# Side-chain changes in a nanobody directed at a dual specificity phosphatase

The target is the catalytic domain of a dual specificity phosphatase from Planctomycetaceae.

Target sequence: MRPIIEGLVWVGNARDARSLPQLHHAGIRVVVDLAIDEPAAQLSRDLAYCRFPLMDGAEQSDSMLFLAVATVQECLKGGVPTLVACSGGMSRSPAVVAVAIARWIRD

Starting nanobody, numbered sequentially rather than by an antibody scheme: EVQLVESGGGLVQPGGSLRLSCAASGGPISTYVIGWFRQAPGKEREFVAAILSSAGLTAYADSVKGRFTISADNSKNTAYLQMNSLKPEDTAVYYCAKKDRNSPRDWGQGTLVTVSS

This is the structural model for those sequences.
Amino acid sequence: MRPIIEGLVWVGNARDARSLPQLHHAGIRVVVDLAIDEPAAQLSRDLAYCRFPLMDGAEQSDSMLFLAVATVQECLKGGVPTLVACSGGMSRSPAVVAVAIARWIRD
Amino acid sequence: EVQLVESGGGLVQPGGSLRLSCAASGGPISTYVIGWFRQAPGKEREFVAAILSSAGLTAYADSVKGRFTISADNSKNTAYLQMNSLKPEDTAVYYCAKKDRNSPRDWGQGTLVTVSS
Repeated sequence: MRPIIEGLVWVGNARDARSLPQLHHAGIRVVVDLAIDEPAAQLSRDLAYCRFPLMDGAEQSDSMLFLAVATVQECLKGGVPTLVACSGGMSRSPAVVAVAIARWIRD
Repeated sequence: EVQLVESGGGLVQPGGSLRLSCAASGGPISTYVIGWFRQAPGKEREFVAAILSSAGLTAYADSVKGRFTISADNSKNTAYLQMNSLKPEDTAVYYCAKKDRNSPRDWGQGTLVTVSS
């Protein structure tokens, strides 16, 4: 997984979302899982796990995308270390993080 | 304390181009989310574009996608807004802003862009 804002938000793939040692080492408290094409992760009960399955591609449910962005934006506001993951970590998670950051700077 | 100074505003004809600069002093620009905003007369300040250069991330308002490009040059400690295909509705005072995880959003002084025949 790679940091987007040091100590605050990362993007990653499905393996990163399941790697408890890596999550704990980074101090991550919330995992936002966007991967409709992956089974739900099994995480330790001390982590918040928020699943908002998004299709890879242009067409999304407006409400699912909105909730994913809003959740990441609230984590940014609260200073809560968060991983945003999709299957490959290359499309959906960077896009959601970029929109959340754009909304966060507006606040 | 990092401070921002905008420059590069002016009068330009419709369809023209202009590049705005947001120069930072007192610390590296790369540690911040840098945003451009604009405020037209009688309207609220609206988001235009943002960059986090350390992560290679950019975001744009729908109204400027494909016409405007935000960038940063860390060696010059400056962010840029390249504005192409300008329209009269792009007329506004343009503001640069910075934000990090620990600080509220902080603004520059603004630079006026007028797009008129």

Every structure and every effect on binding described here is a computed prediction, not a measurement.

1. Ile34Val + Leu57Asn + Arg101Tyr. In the starting design, the first template, Ile34 grazes target Ile105, Leu57 rests on target Ile4, and Arg101 hydrogen-bonds to the backbone of target Glu6. The changes are predicted to destabilize the complex, and no reliable binding mode emerges. Placing a polar amide against a hydrophobic side chain may contribute, as may removing the arginine's bond.

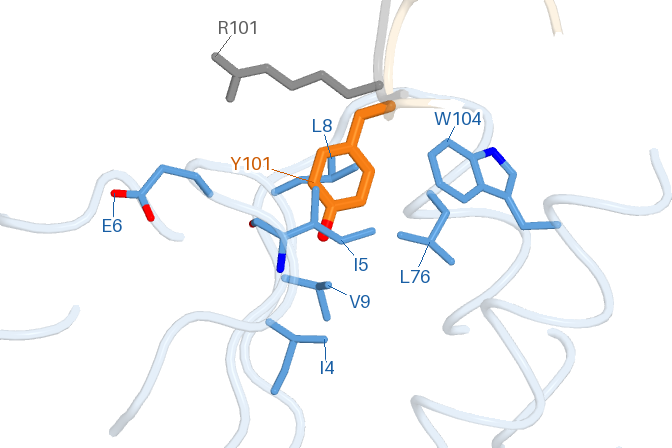
Arg101Tyr overlaid on the template's pose near target Glu6, Leu8 and Trp104, with the old side chain gray, the new one orange and target residues blue. Each close-up shows one of several predicted models, with close polar atoms joined by dashes; a bond that most other predictions lack is treated as absent in the text.

2. Thr31Arg + Leu52Ala + Ala55Gln. Thr31 has no persistent partner, while in CDR2 Leu52 lies against target Ile4 and Ile5, and Ala55 against Ile4. Predicted affinity rises sharply, and this variant becomes the template. Gln55 adds a hydrogen bond to the backbone of target Pro3, Ala52 makes only light contact, and Arg31 stays free. Binder Leu57 now reaches target Pro94 and Val97, suggesting that less bulk at 52 lets the loop settle closer.

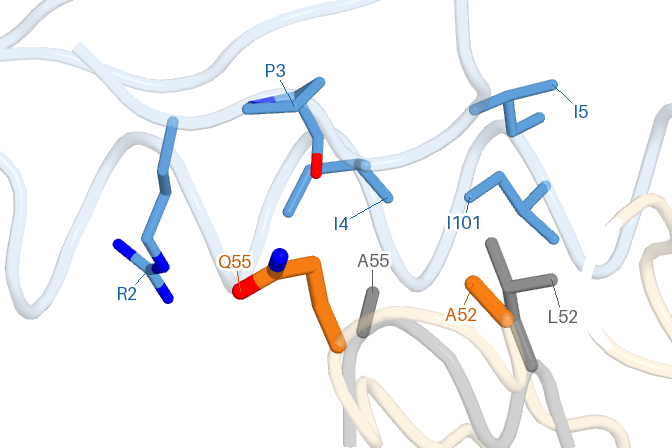
Ala55Gln and Leu52Ala beside target Pro3, Ile4, Ile5 and Ile101.

3. Ser54Leu + Arg101Pro. Ser54 hydrogen-bonds to the backbone of target Ile4; Arg101 bonds to the backbone of target Gly7 and touches Leu8. The result is a large predicted gain, and both changes are carried forward. Leu54 covers target Pro3 through Glu6, Pro101 sits against target Leu8, Gly79 and Trp104, and binder Ser30 and Arg31 engage target Glu6. Broader nonpolar contact probably outweighs the bonds given up.

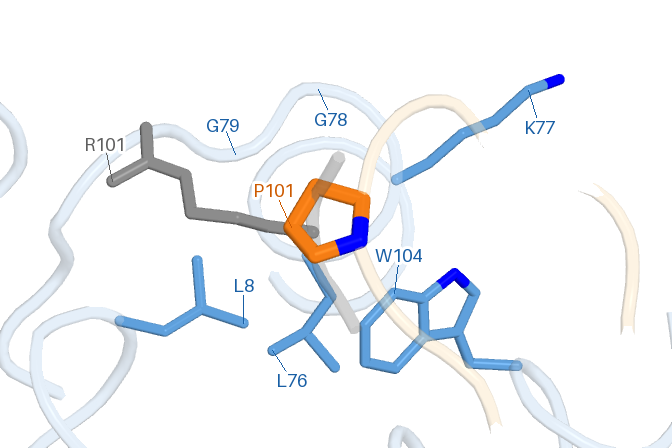
Arg101Pro near target Leu8, Gly79 and Trp104, with the old binder overlaid on the new pose.

4. Leu57Ile + Ala97Pro + Lys99Tyr. Leu57 occupies a patch formed by target Ile4, Pro94, Val97 and Ala98. Ala97 brushes target Ile105, and Lys99 lies along target Trp104 and Ile105. The predicted effect is strongly negative, leaving no dependable pose. Proline may distort the strand leading into CDR3, but altered shapes at 57 and 99 could also be responsible.

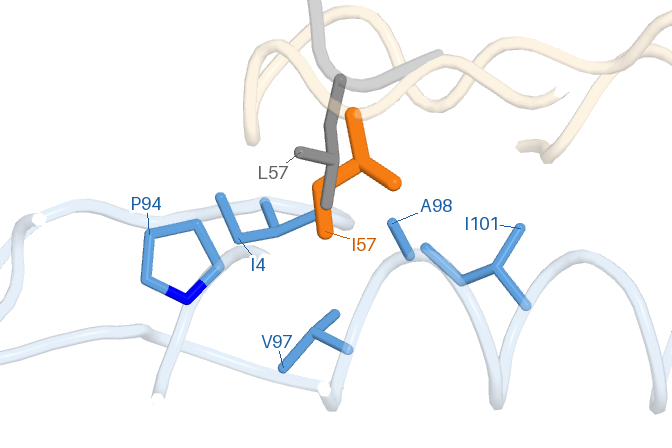
Leu57Ile overlaid on the template's pose among target Ile4, Pro94, Val97 and Ala98.

5. Ser30Pro + Leu54Phe. Ser30 bonds to target Glu6 through both backbone and side chain, and Leu54 spans target Pro3 through Glu6. The variant is far inferior by the score. Pro30 keeps only the backbone bond, and Phe54 retains only Pro3. A flat, rigid ring seems to follow this stretch less well than leucine does.

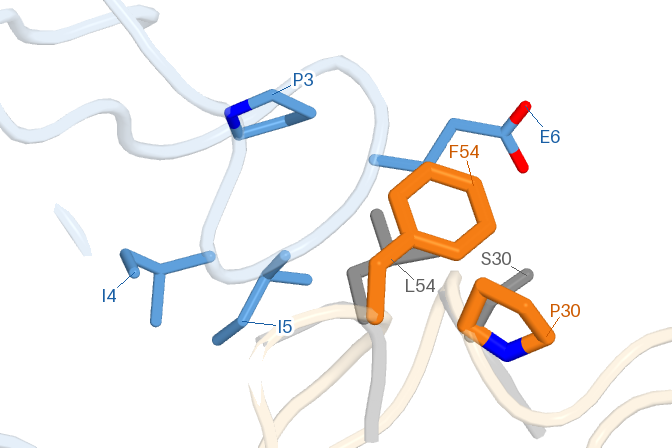
Leu54Phe and Ser30Pro along target Pro3, Ile4, Ile5 and Glu6.

6. Ser30Tyr + Asn102Tyr. Ser30 is hydrogen-bonded to target Glu6, while Asn102 only skims target Lys77 and Gly78. Predicted affinity is essentially unchanged, so the template stays. Tyr30 leans on Glu6 in place of binder Arg31, and Tyr102 just reaches target Gly79. The new packing may offset the lost hydrogen bonds.

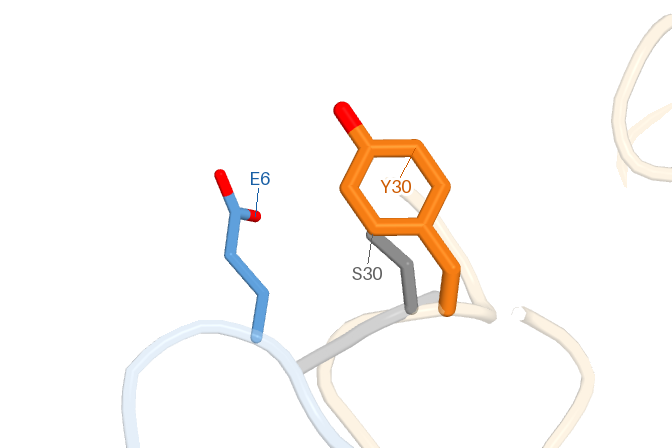
Ser30Tyr next to target Glu6.

7. Tyr32Trp + Asp100Ser. Both residues are peripheral, Tyr32 grazing target Ile5 and Asp100 grazing target Trp104. The pair is predicted to stabilize the complex and enters the template. The new side chains remain marginal, but binder Lys99 gains a bond to the backbone of target Asp107, and binder Asn102 to that of target Gly78. The benefit is probably indirect, perhaps a better seating of CDR3.

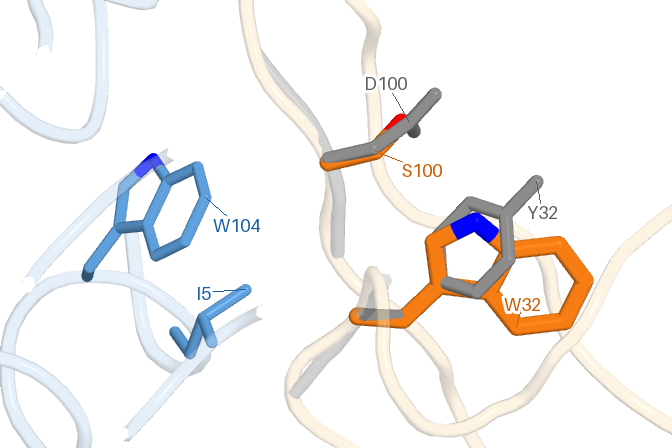
Tyr32Trp and Asp100Ser with target Ile5 and Trp104.

8. Gly35Ile + Lys99Arg. Gly35 is at the edge of contact with target Ile105; Lys99 lies on target Trp104 and Ile105 and bonds to the Asp107 backbone. This step brings a predicted loss and is not kept. Ile35 does meet Ile105, and Arg99 adds a bond to the Trp104 backbone. However, binder Phe37 leaves Ile105, and Ala52 and Leu57 leave target Ile4, as though the added bulk displaces its neighbors.

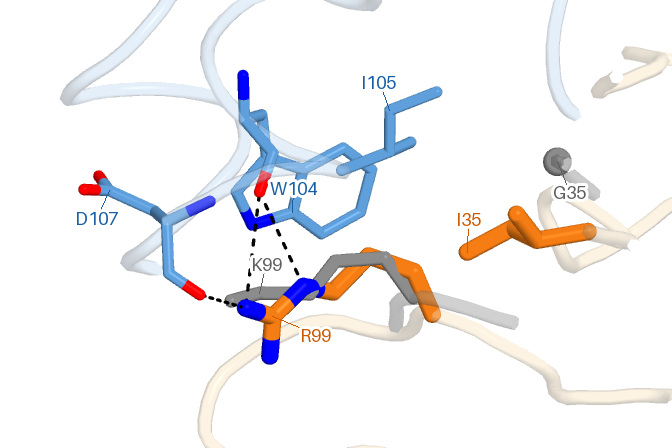
Lys99Arg and Gly35Ile beside target Trp104, Ile105 and Asp107.

9. Arg31Pro + Asn102Asp. Arg31 forms a salt bridge with target Glu6, and Asn102 bonds to the backbone of target Lys77 and Gly78. Predicted affinity falls. Pro31 cannot form the bridge, binder Ser30 also lets go of Glu6, and Asp102 finds no lasting partner. Aspartate lacks the side-chain donor of asparagine, which plausibly makes it a poor match for backbone carbonyls.

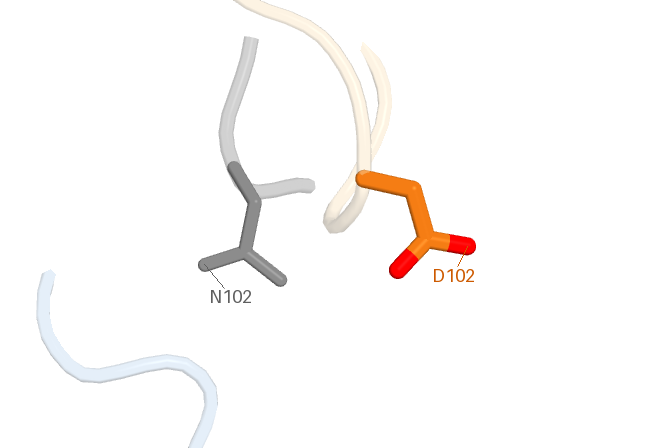
Asn102Asp, with the old binder overlaid on the new pose and no target residue near enough to draw.

10. Ile34Phe + Ala50Ile + Arg105Tyr. All three binder residues adjoin target Ile105: Ile34 and Ala50 lightly, Arg105 through packing and a bond to its backbone. The combination is predicted to destabilize the complex severely, and no credible pose is found. Larger side chains may crowd this helix, or the nanobody's own core, where position 34 usually points.

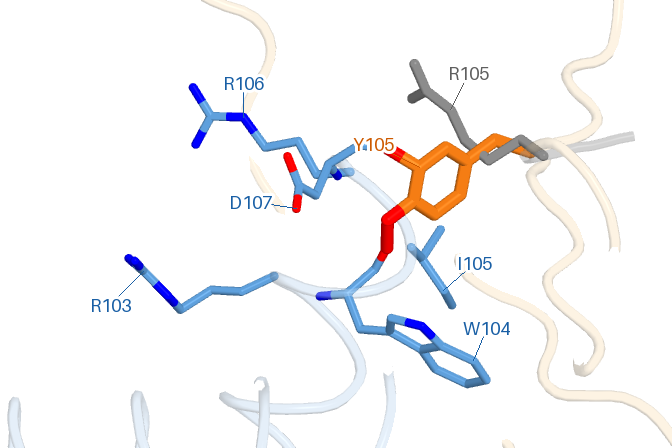
Arg105Tyr near target Trp104, Ile105, Arg106 and Asp107.

11. Gly35Thr + Arg105Ile. Gly35 sits just off target Ile105, which binder Arg105 both covers and hydrogen-bonds. A large predicted loss follows, with no trustworthy arrangement of the two chains. Isoleucine lacks the reach and donors of arginine, while threonine may crowd a site that, as step 8 suggests, has little room.

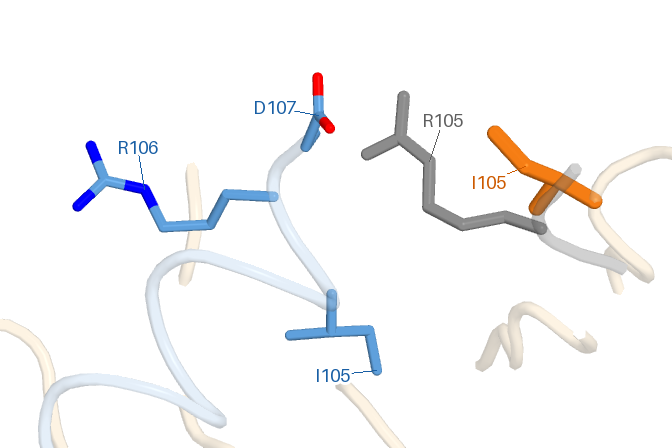
Arg105Ile overlaid on the template's pose beside target Ile105, Arg106 and Asp107.

12. Leu54Ser + Pro101Arg. The starting residues return in place of Leu54, on target Pro3 through Glu6, and Pro101, on target Leu8, Gly79 and Trp104. Predicted affinity falls steeply. Ser54 touches only Ile4, and Arg101 only Gly79, bonding to its backbone; binder Gln55 and Asn102 lose their hydrogen bonds. Leucine and proline thus appear to position their polar neighbors as well as supplying nonpolar surface.

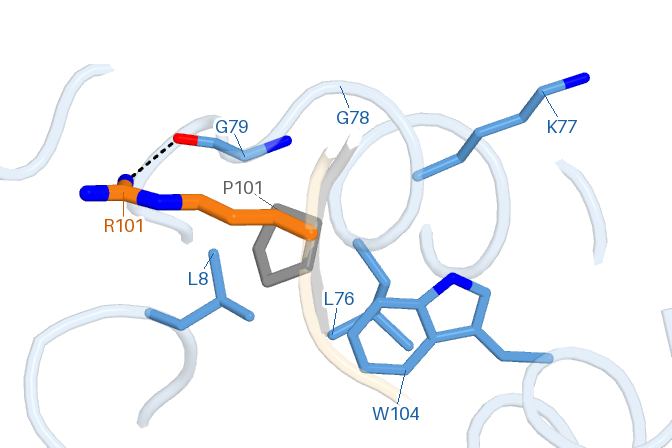
Pro101Arg among target Leu8, Gly78, Gly79 and Trp104.

13. Ser30Asp + Leu54Met + Ser100Arg. Ser30 bonds to target Glu6, Leu54 covers target Pro3 through Glu6, and Ser100 brushes target Trp104. By the score, the variant is much inferior to the template. Asp30 keeps only the backbone bond, Met54 misses target Ile5, and Arg100 adds no firm contact. Repulsion between Asp30 and the glutamate is one likely cost, and less complete packing at 54 another.

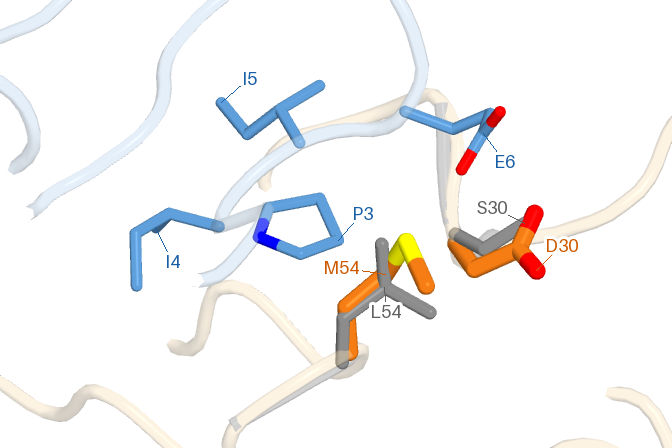
Leu54Met and Ser30Asp along target Pro3, Ile4, Ile5 and Glu6.

14. Gln55Phe + Arg105Trp. Gln55 lies against target Arg2 and Ile4 and bonds to the Pro3 backbone; Arg105 holds target Ile105. The predicted effect is markedly negative. Phe55 reaches target Pro94 but gives up the hydrogen bond, whereas Trp105 preserves the arginine's contacts. Binder Val33, Phe37 and Ala52 each lose a hydrophobic partner, so the rings may disturb the wider fit.

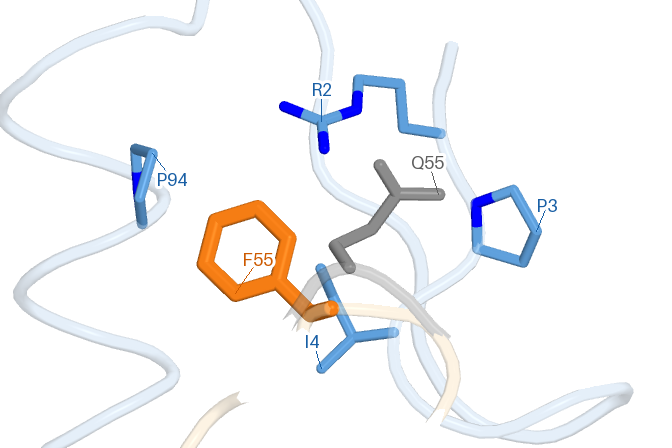
Gln55Phe beside target Arg2, Pro3, Ile4 and Pro94.

15. Leu54Ser + Gln55Ala. Together, Leu54 and Gln55 cover target Arg2 through Glu6, with the glutamine bonded to the Pro3 backbone. The variant is inferior by the score. Both short replacements touch only target Ile4, and the bond disappears. The cost probably reflects reduced coverage of the target's N-terminal segment.

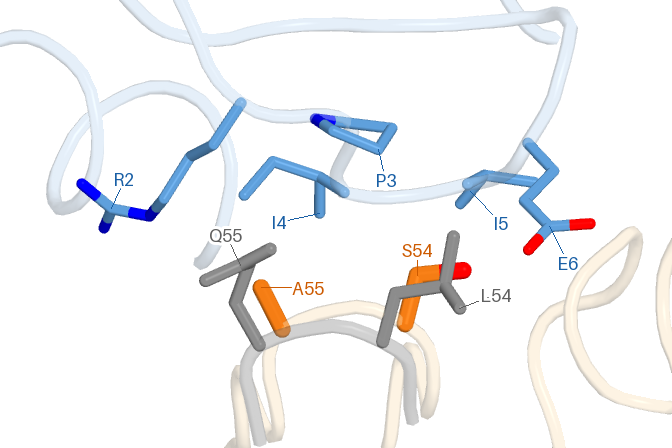
Leu54Ser and Gln55Ala along target Arg2 through Glu6.

16. Ser53Val + Arg105Trp. Ser53 makes glancing contact with target Ile4, while Arg105 rests on target Ile105 and bonds to its backbone. Predicted affinity drops substantially. Val53 has no regular partner, and Trp105 again keeps the local contacts, yet binder Val33 loses target Ile101 and Trp104. Val33 also loses Ile101 in step 14, which points tentatively to the tryptophan shifting the binder along this helix.

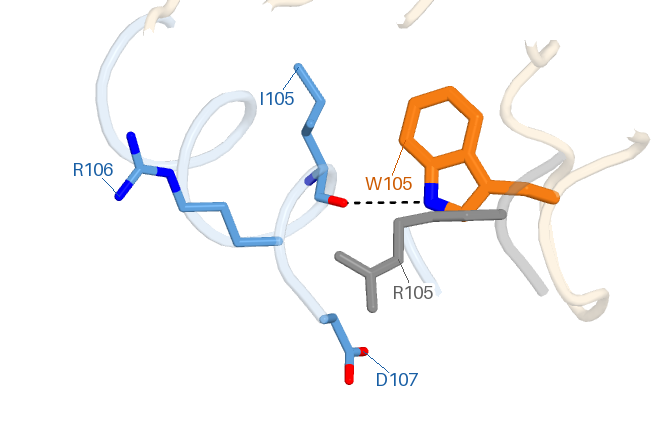
Arg105Trp next to target Ile105, Arg106 and Asp107.

17. Ala52Met + Lys98Arg + Ser100Met. Ala52 now fits against target Ile4 and Ile5, Lys98 makes no lasting contact, and Ser100 skims target Trp104. The predicted loss is large. Met52 additionally reaches target Ile101, and the other two gain nothing. Binder Ser30 loses its bonds to target Glu6, and Asn102 its bond to target Lys77, possibly because methionine at 52 props the surfaces apart.

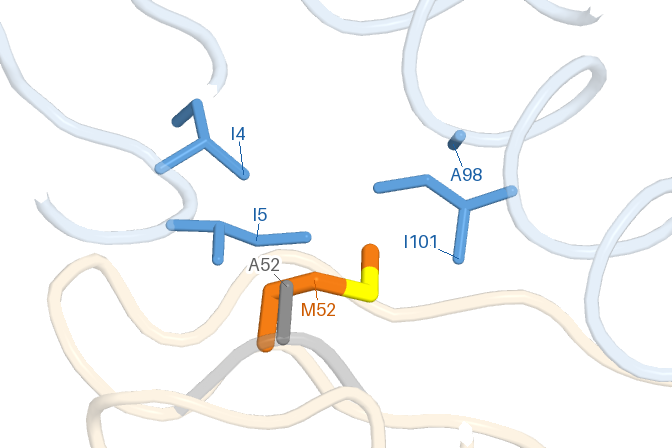
Ala52Met among target Ile4, Ile5, Ala98 and Ile101.

18. Ile34Phe + Ala52Phe. Ile34 lightly contacts target Ile105, and Ala52 is tucked against target Ile4 and Ile5. The pair is predicted to destabilize the complex greatly, and no well-defined pose remains. Crowding at 52 would agree with steps 2 and 17, although Phe34 also accompanies the loss of pose in step 10.

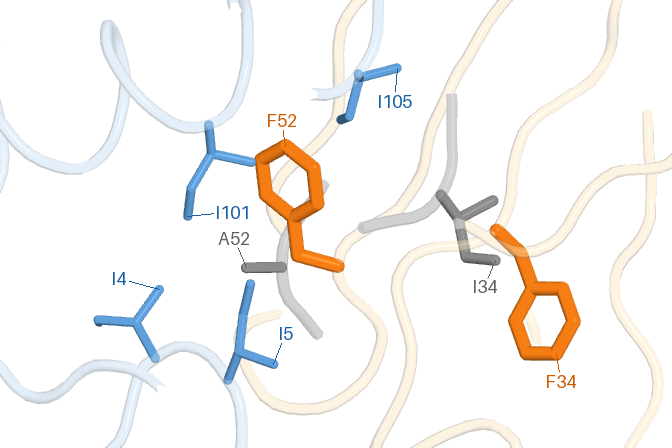
Ala52Phe and Ile34Phe near target Ile4, Ile5, Ile101 and Ile105.

19. Ser100Asp + Pro101Gly. Ser100 borders target Trp104, and Pro101 nestles against target Leu8, Gly79 and Trp104. The predicted effect is heavily negative. Asp100 stays peripheral, Gly101 offers just a backbone hydrogen bond to Trp104, and binder Asn102 loses target Gly78. Glycine removes the ring's packing surface and probably loosens the loop, while aspartate undoes part of step 7.

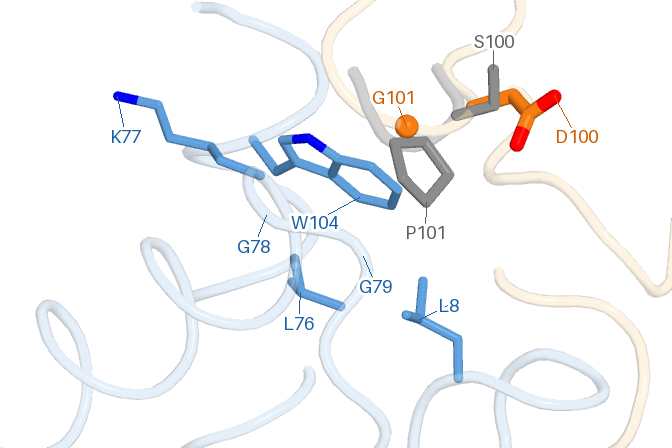
Pro101Gly and Ser100Asp near target Leu8, Gly78, Gly79 and Trp104.

The best design is the template from step 7, carrying Thr31Arg + Tyr32Trp + Leu52Ala + Ser54Leu + Ala55Gln + Asp100Ser + Arg101Pro. It is far superior to the start by the score, and its interface is predicted with confidence.

Final sequence: EVQLVESGGGLVQPGGSLRLSCAASGGPISRWVIGWFRQAPGKEREFVAAIASLQGLTAYADSVKGRFTISADNSKNTAYLQMNSLKPEDTAVYYCAKKSPNSPRDWGQGTLVTVSS

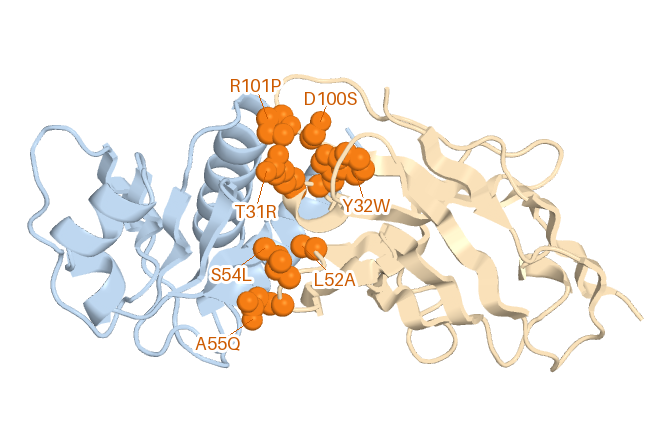
The final complex, with the target pale blue, the binder pale orange and side chains that differ from the start as orange spheres.

Because every step combines changes, preferences at single positions remain inferences. Along the target's N-terminal segment, the predictions favor a small residue at binder position 52, leucine at 54, glutamine at 55 to bond to the target Pro3 backbone, and leucine at 57 between target Ile4 and the Pro94 to Ala98 patch. Target Glu6 is suited by serine at 30 and a positive charge at 31, though tyrosine at 30 appears tolerable.

On the target helix bearing Ile101, Trp104 and Ile105, the predictions favor keeping binder Val33, Phe37 and Phe47 for hydrophobic contact, with Lys99 and Arg105 combining long aliphatic stems with bonds to the backbone. Binder Pro101 fits against target Leu8, Gly79 and Trp104, and Asn102 supplies a neutral donor for the Gly78 backbone. Trp32 and Ser100 seem to help indirectly.

The predictions disfavor added bulk at binder positions 34, 35 and 52, aspartate at 30, 100 or 102, and the replacements tried for Leu54, Pro101 and Arg105. Overall, they favor compact nonpolar side chains flanked by hydrogen bonds to the target backbone, over larger residues that gain a local contact while their neighbors lose theirs.